# Designing a nanobody against a Nitrospirota phage baseplate protein

Target, the phage baseplate protein or one domain of it: MAHRSQSGLSAAAVIDIWEQGAGRHPLDRALLLLRYTCPDEPFETLCEWTMGERDRRLLESRRNTFGDRIDGYAECPACGNGLEFELSCEGVSGSASTTGATWHRVEQVGRSWDMRGPNSLDLAAAAAAPDLDRARRVILSRCMRSGTDMVDEAEWTDELQAALAARLSELDPLAEILIDVRCAACGHAWQSVFDIADFFWNEIHVRSKRLLQEIDLLARTYGWTEGEILGMTDQRRSLYVGMALS

Starting binder, a nanobody (VHH) of 123 residues: EVQLVESGGGVVQPGRSLRLSCAASGFISSDYAVHWVRQAPGKGLEWIGNIQRGNIKLYNPSLKSLVTISRDDSTNTLYLQMNSLRAEDTAIYYCARDDDDGESSGYFDFGYWGKGTLVTVSS

The two are predicted to dock like this:
């Protein structure tokens, strides 16, 4: 019952994550965020969660760390005009189903396969591919089994790959959080992908820089150690920062 | 039968706040993007923003600081909260449901519109 009261990432954790993740691949950054969010889970388990499971937990961690409301900005691909968006971590995650690592029977074009949602290891393998088409093939081949273990090379049409990719998205809807956008200036409509892992990492980056500035100010002003300053609540630290600047 | 009914318009003084309602019937509003649009006298339509699946909200950046869009799922009603109203905010305010059956055809090609509610900002 009370497990929902887990705190978000501490100020110290935010800085630690930033230091360890700087210069790392986005997939590694996401796993690092998970490691701090779910410290009791083996790393191998984190890697094997589907993208939807990963993102659900990252949305919860972000909600507990920086709040439920996410504000963002997007640019129209047709005319360059800006749009602002707002989403709720709970609102987005509360309506989606997850499949976990469970294999599901999928029928397409009169054939059937077992499919599962992709995990971090699958995406890492796809990241090594030379182009998007090859990366998509890697994802599909790793996330499909049984029935027809091999698809003849001639059968890998763009149409089949698109159909199978659509089925994969249905299995793991939080893996791609889609925002339907219509441009206020030109009327162009498109779907924008919201990547919680990348967004949350960028927030960690920004917060770490701010924390270091606050530590510098408070340490020089009051003679407190970094540990003492990081041990304060965000509210108390903010109040002292305001006093030091006045 | 899909219907959208706006209400809450009227005459307000500059600087005041006003909340408009959009009562949706014939569909579950949380399954669609529902837009707020306004038309000032003698002007074209101006998109204000929307709320869509997952409570994702988009706003026209020029209006974002003045408005908040929300939805009450229990009453299937959408809201437009407007603050610090100015004379230029005088307009007919509409809510509209965005259907996924339309191609990218341009401005304000929404499938279902309400009849609008008039807001007049005047001293």

The target site centres on two strand segments, Gly82 to Leu87 and Leu178 to Cys183, which mix hydrophobic and charged side chains. It also includes a loop at Ala184 and a helix at Val92. The nanobody meets it with its CDR2 and CDR3 loops and part of its framework. Numbering is sequential along each chain and follows no antibody scheme.

Binding has not been measured, and every structure and outcome here comes from a computational prediction.

## 1. Y107R

Would swapping the starting design for the Y107R variant improve our hit against the target?

Prediction: Yes, a large improvement, and Y107R is carried forward.

In CDR3, Tyr107 hydrogen-bonds to the backbone of target Ala184 and lies along Ala184 to Gly187. Arg107 keeps the bond and most of the packing, giving up Gly187. Such similar contacts do not explain the gain.

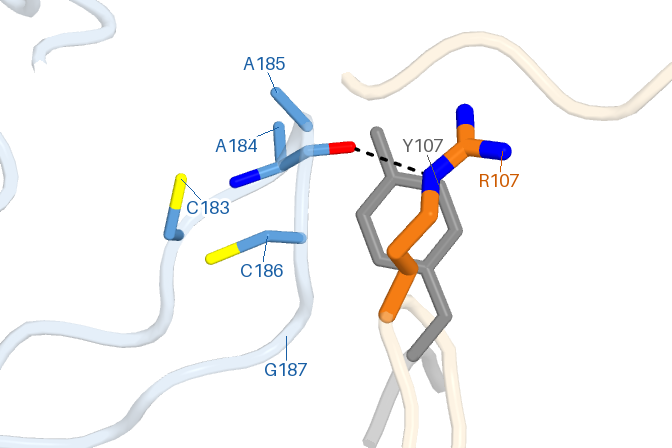
Y107R beside target Cys183 to Gly187, with the old side chain gray, the new one orange and target residues blue. Here and below, any dashes link polar atoms that lie close in one sampled model; the text goes by what most predictions agree on, which may be fewer bonds.

## 2. L58A/D98F

Does L58A/D98F make a better, worse or equivalent binder?

Prediction: A far worse binder than the best design so far.

Leu58 in CDR2 rests on a hydrophobic patch of target Leu83, Phe85, Ile179 and Val181, which alanine hardly reaches. In CDR3, Phe98 lies against target Arg182 but cannot form the salt bridge that Asp98 makes there. Either loss could matter.

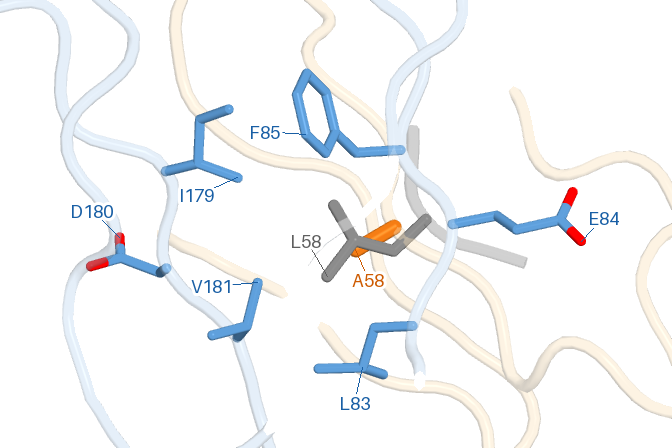
L58A with target Leu83 to Phe85 and Ile179 to Val181.

## 3. G54D/N55D

Would G54D/N55D be a stronger or a weaker candidate for binding the target?

Prediction: Neither; it seems equivalent, and the pair is not kept.

In CDR2, Asp54 settles against target Val92, which Gly54 only grazes, while binder position 55 stays at the fringe of target Glu86. A carboxylate is a poor partner for valine, which may be why the added contact brings nothing.

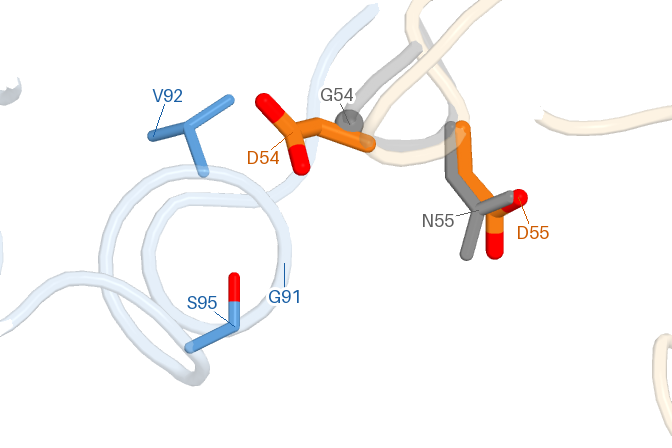
G54D/N55D with target Gly91, Val92 and Ser95.

## 4. G106L/R107E

Would G106L/R107E hurt how this binder sticks to the target?

Prediction: Yes, it is expected to hurt badly.

The backbone hydrogen bond from binder Gly106 to target Arg182 disappears, and Glu107 only skims the target loop that Arg107 holds. Binder Leu58 also loses target Leu83 and Ile179. The disturbance thus spreads beyond CDR3, though neither replacement can be blamed alone.

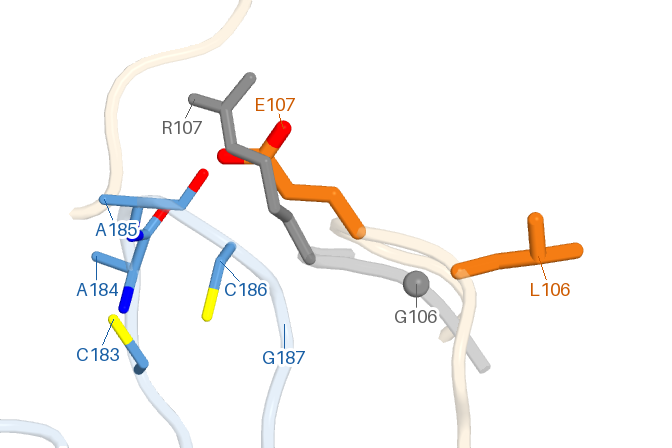
G106L/R107E with target Cys183 to Gly187.

## 5. L58A/R107L

Could you check whether L58A/R107L gives the target a stronger partner than the best design so far?

Prediction: No, a much weaker one.

Binder Leu107 is well engaged, touching target Arg182, Ala184 and Gly187 and hydrogen-bonding through its backbone. Binder Ala58, however, again lets go of the hydrophobic patch. That shared loss points toward position 58 without isolating it.

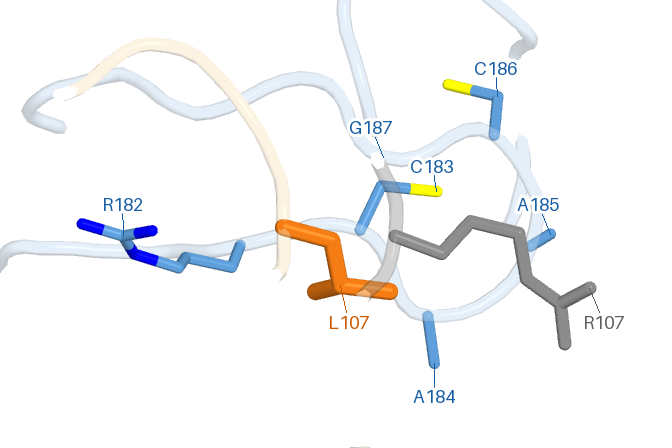
R107L with target Arg182 to Gly187.

## 6. G54Y/R107A

What is the expected binding outcome of G54Y/R107A relative to the best design so far?

Prediction: Likely improved, and both replacements are carried forward.

Binder Tyr54 leans on target Val92, offering an aromatic ring to a hydrophobic side chain. Binder Ala107 retains only the packing against target Ala184 and loses the hydrogen bond. The ring may cover the valine usefully, or the smaller residue may suit the target loop; this design cannot separate the two.

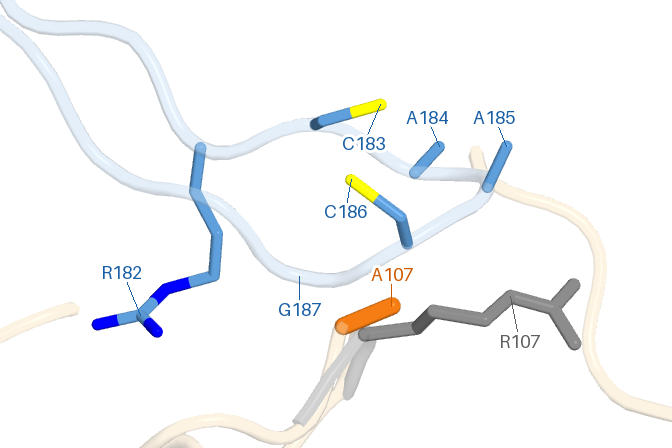
R107A with target Arg182 to Gly187.

## 7. Q52K

Would adding Q52K to the best design so far improve our hit?

Prediction: No, a setback.

Like Gln52, Lys52 in CDR2 contacts target Ile179 and Asp180 and hydrogen-bonds to the Asp180 backbone. Its charge earns no salt bridge. Elsewhere, binder Phe110 leaves target Arg182, while binder Ser104 gains target His188 and Ala189. The local contacts leave the setback unexplained.

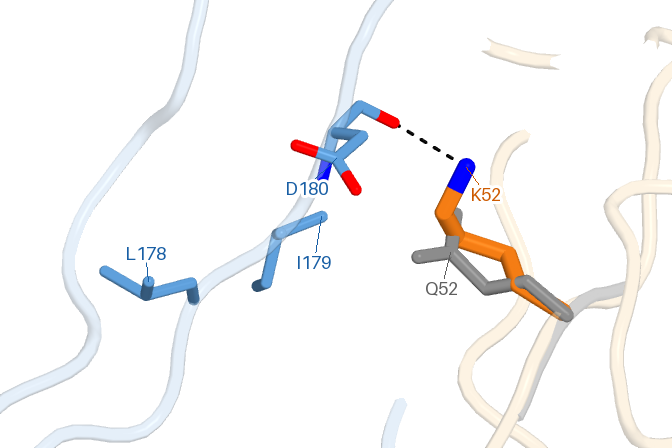
Q52K with target Leu178, Ile179 and Asp180.

## 8. S105H

How does S105H rate: better binder, worse binder or equivalent?

Prediction: Equivalent, so Ser105 stays.

Ser105 in CDR3 only brushes the target, whereas His105 packs and hydrogen-bonds with target Arg182 and forms a backbone bond with target Gly187. Meanwhile, binder Gly106 and Phe110 lose their hold on Arg182, so gains and losses may cancel.

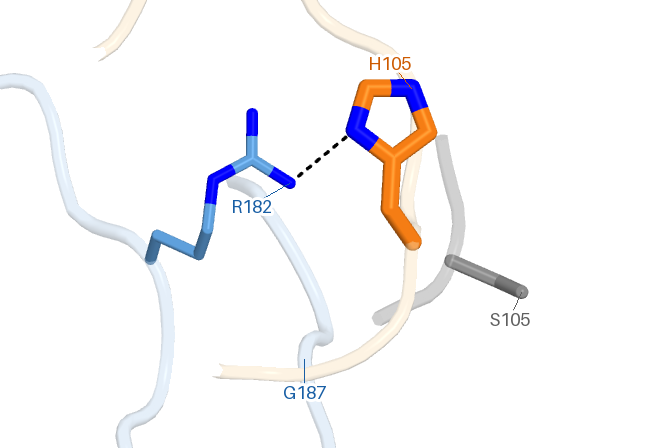
S105H with target Arg182 and Gly187.

## 9. D101N/A107R

Is D101N/A107R a stronger or a weaker candidate for binding?

Prediction: Weaker, it seems.

Binder position 101 has no lasting target contact as either residue. Binder Arg107 spreads along target Ala184 to Gly187 and adds hydrogen bonds to their backbone, so more contacts need not mean a better design. The result fits a preference for alanine over arginine here, although an indirect effect of D101N remains possible.

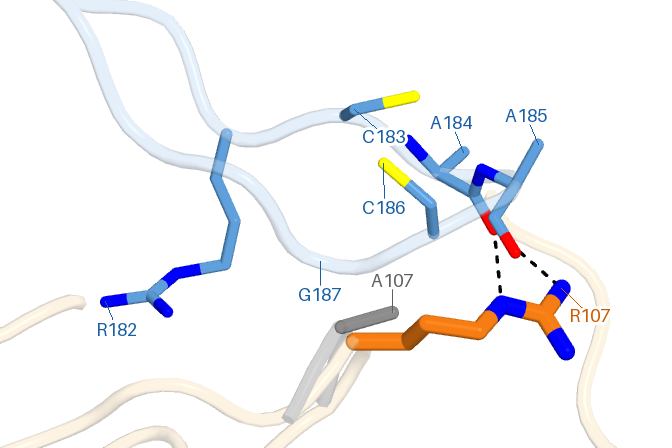
A107R with target Arg182 to Gly187.

## 10. F110Q

Would F110Q harm the binder's hold on the target?

Prediction: Yes, the modelled harm is large.

Phe110 in CDR3 lies against target Arg182, while Gln110 makes no stable target contact. Binder Gly106 also loses its bond to Arg182, and new packing there by binder Phe108 does not compensate. Aromatic rings pair well with arginine, and this one may also help shape CDR3.

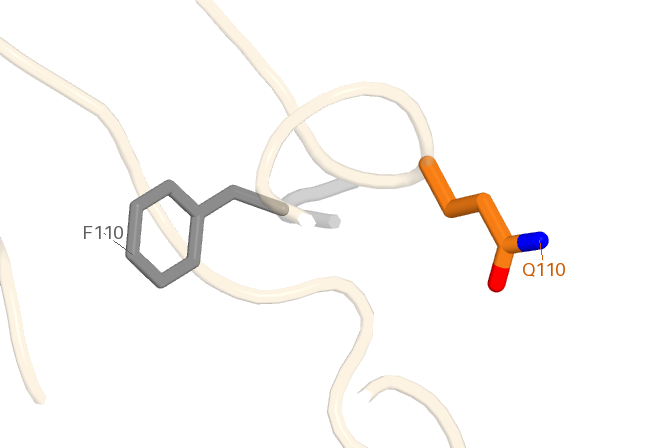
F110Q, with the old binder laid onto the new pose and no target residue near enough to draw.

## 11. G102E

Does G102E give the target a stronger partner than the best design so far?

Prediction: No, an equivalent one, which is not adopted.

Neither residue at this CDR3 position keeps in touch with the target. The hydrogen bond from binder Gly106 to target Arg182 is lost without evident cost, suggesting that this bond is dispensable.

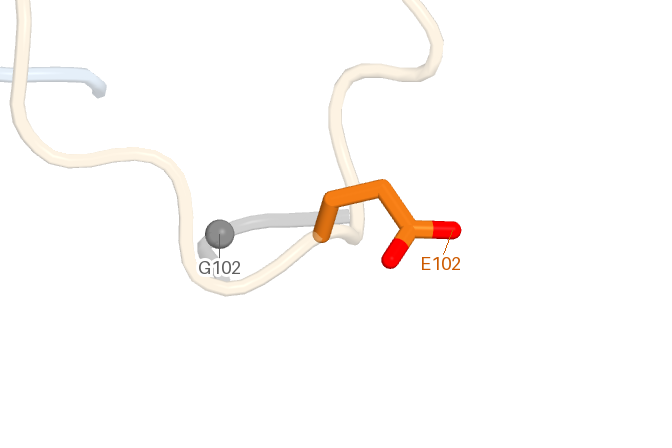
G102E, with the old binder overlaid on the new pose and no target residue within drawing range.

## 12. L58A

What binding outcome is expected from L58A alone?

Prediction: Likely much impaired relative to the best design so far.

Trimming binder Leu58 removes its packing against target Phe85, Ile179 and Val181. Binder Trp47 and Ala107 also slip off target Ala184. This design isolates the replacement, and suggests that leucine's reach into the hydrophobic patch anchors the interface.

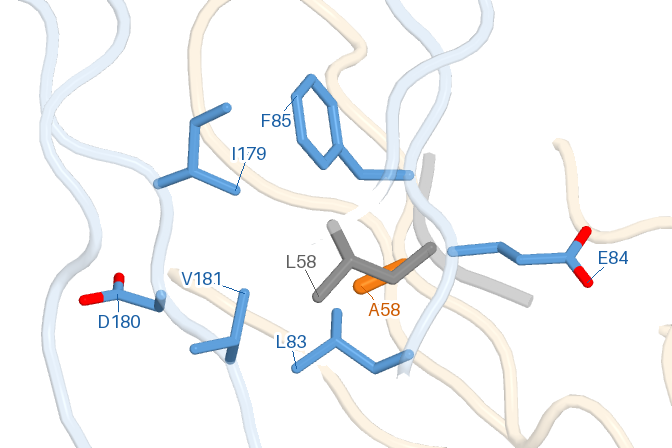
L58A beside target Leu83 to Phe85 and Ile179 to Val181.

## 13. D98S/G106D

Would switching to the D98S/G106D variant improve our hit?

Prediction: No, a large setback.

Target Arg182 loses both its salt bridge with binder Asp98 and its hydrogen bond with binder Gly106, and the new Asp106 does not take over the charge pairing. The backbone bond between binder Tyr59 and target Glu84 goes too. The missing bridge is a plausible cause, as is the loss of glycine's flexibility.

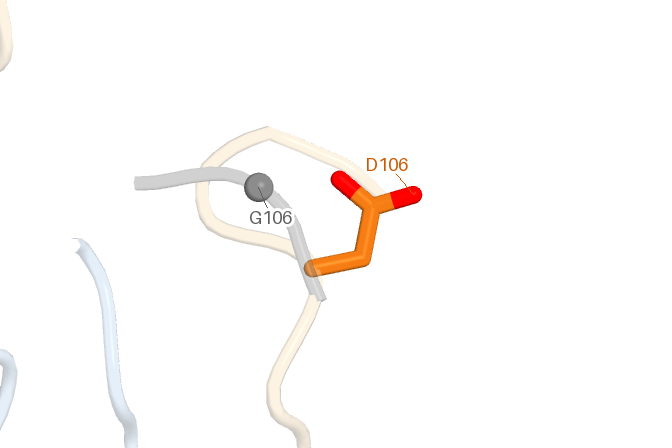
G106D, with no target residue close enough to draw.

## 14. L58V/G106E

Is the L58V/G106E binder better, worse or equivalent?

Prediction: A worse binder.

Binder Val58 is hydrophobic but shorter than leucine, and only grazes target Phe85, Ile179 and Val181. Binder Glu106 scarcely meets target Arg182 despite their opposite charges. Length may matter at position 58, but the two effects cannot be separated.

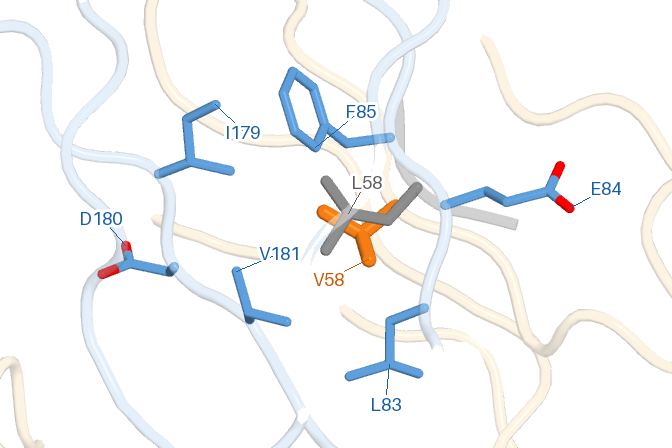
L58V with target Leu83 to Phe85 and Ile179 to Val181.

## 15. K57I/S104N

Would K57I/S104N make a stronger or a weaker candidate?

Prediction: Much weaker, it seems.

In CDR2, Ile57 preserves the backbone hydrogen bond with target Glu86 but loses the salt bridge and packing that Lys57 supplies. In CDR3, Asn104 drops the hydrogen bond that Ser104 makes to target Arg182. Both replacements take a partner from a charged target residue, so either could contribute.

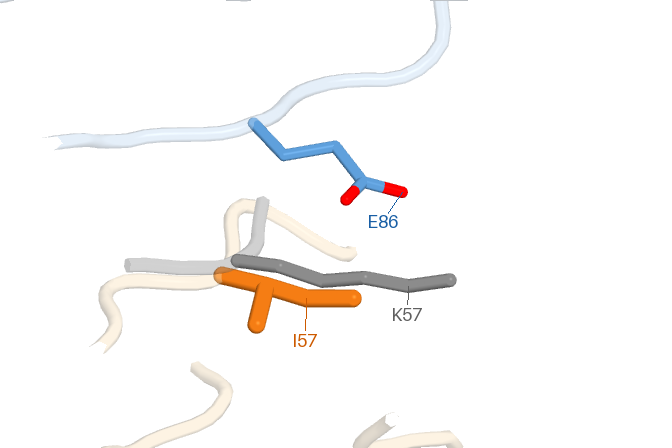
K57I with target Glu86.

## 16. S104R

Would S104R hurt how the nanobody sticks?

Prediction: No, likely no real effect, and Ser104 stays.

Binder Arg104 also gives up the hydrogen bond to target Arg182, at no apparent cost. By inference, K57I is the likelier cause of the previous design's decline.

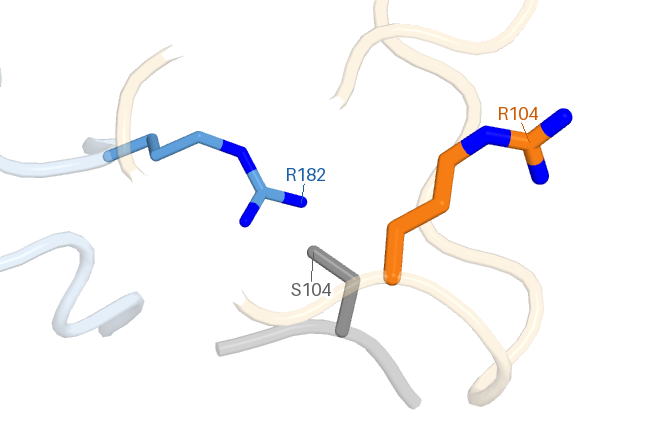
S104R with target Arg182.

## 17. R53E

Could you check whether R53E gives the target a stronger partner?

Prediction: No, an equivalent one, so Arg53 is retained.

Arg53 in CDR2 forms a salt bridge with target Asp180, whereas Glu53 has no persistent target contact. That bridge appears to contribute little, perhaps because pairing the charges only just repays the cost of taking them from water.

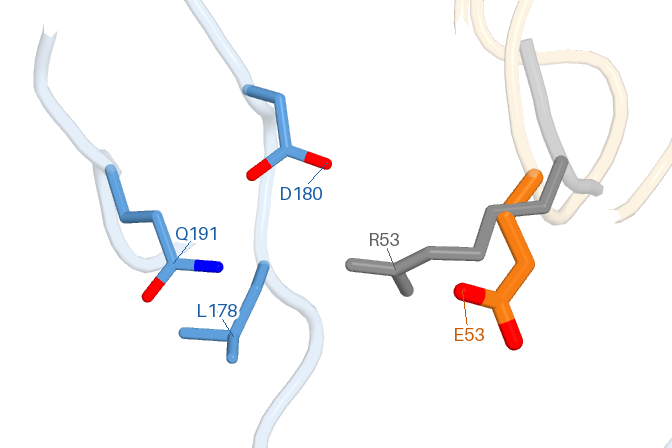
R53E with target Leu178, Asp180 and Gln191.

## The resulting design

The overall best is design 6, which differs from the start by G54Y/Y107A. It is predicted to be far better than the starting nanobody, and its interface is modelled with confidence.

Final sequence: EVQLVESGGGVVQPGRSLRLSCAASGFISSDYAVHWVRQAPGKGLEWIGNIQRYNIKLYNPSLKSLVTISRDDSTNTLYLQMNSLRAEDTAIYYCARDDDDGESSGAFDFGYWGKGTLVTVSS

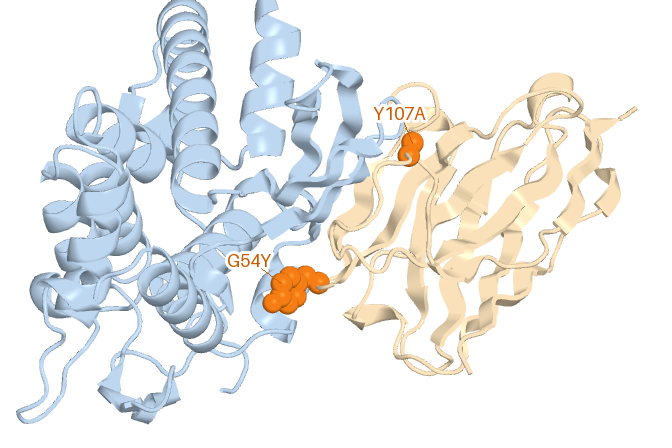
The whole final complex, with the target pale blue, the binder pale orange and the G54Y/Y107A side chains as orange spheres.

## What does this target want from a binder?

The predictions most clearly favor binder Leu58, long enough to reach target Phe85, Ile179 and Val181, and the aromatic binder Phe110 against target Arg182. They also prefer glutamine to lysine at binder position 52. With less certainty, since the evidence comes from paired replacements, they favor the binder's positive Lys57 opposite target Glu86, its negative Asp98 opposite target Arg182, and its flexible Gly106.

The best combination adds an aromatic Tyr54 against target Val92 and a small Ala107 against target Ala184. Binder positions 53, 102, 104 and 105 tolerate the single replacements tried, without benefit.

The predictions argue against shortening binder Leu58, making Phe110 polar, keeping tyrosine at 107 and, probably, removing the charges at 57 and 98 or enlarging Gly106. They give no reason to favor a replacement merely because it adds contacts.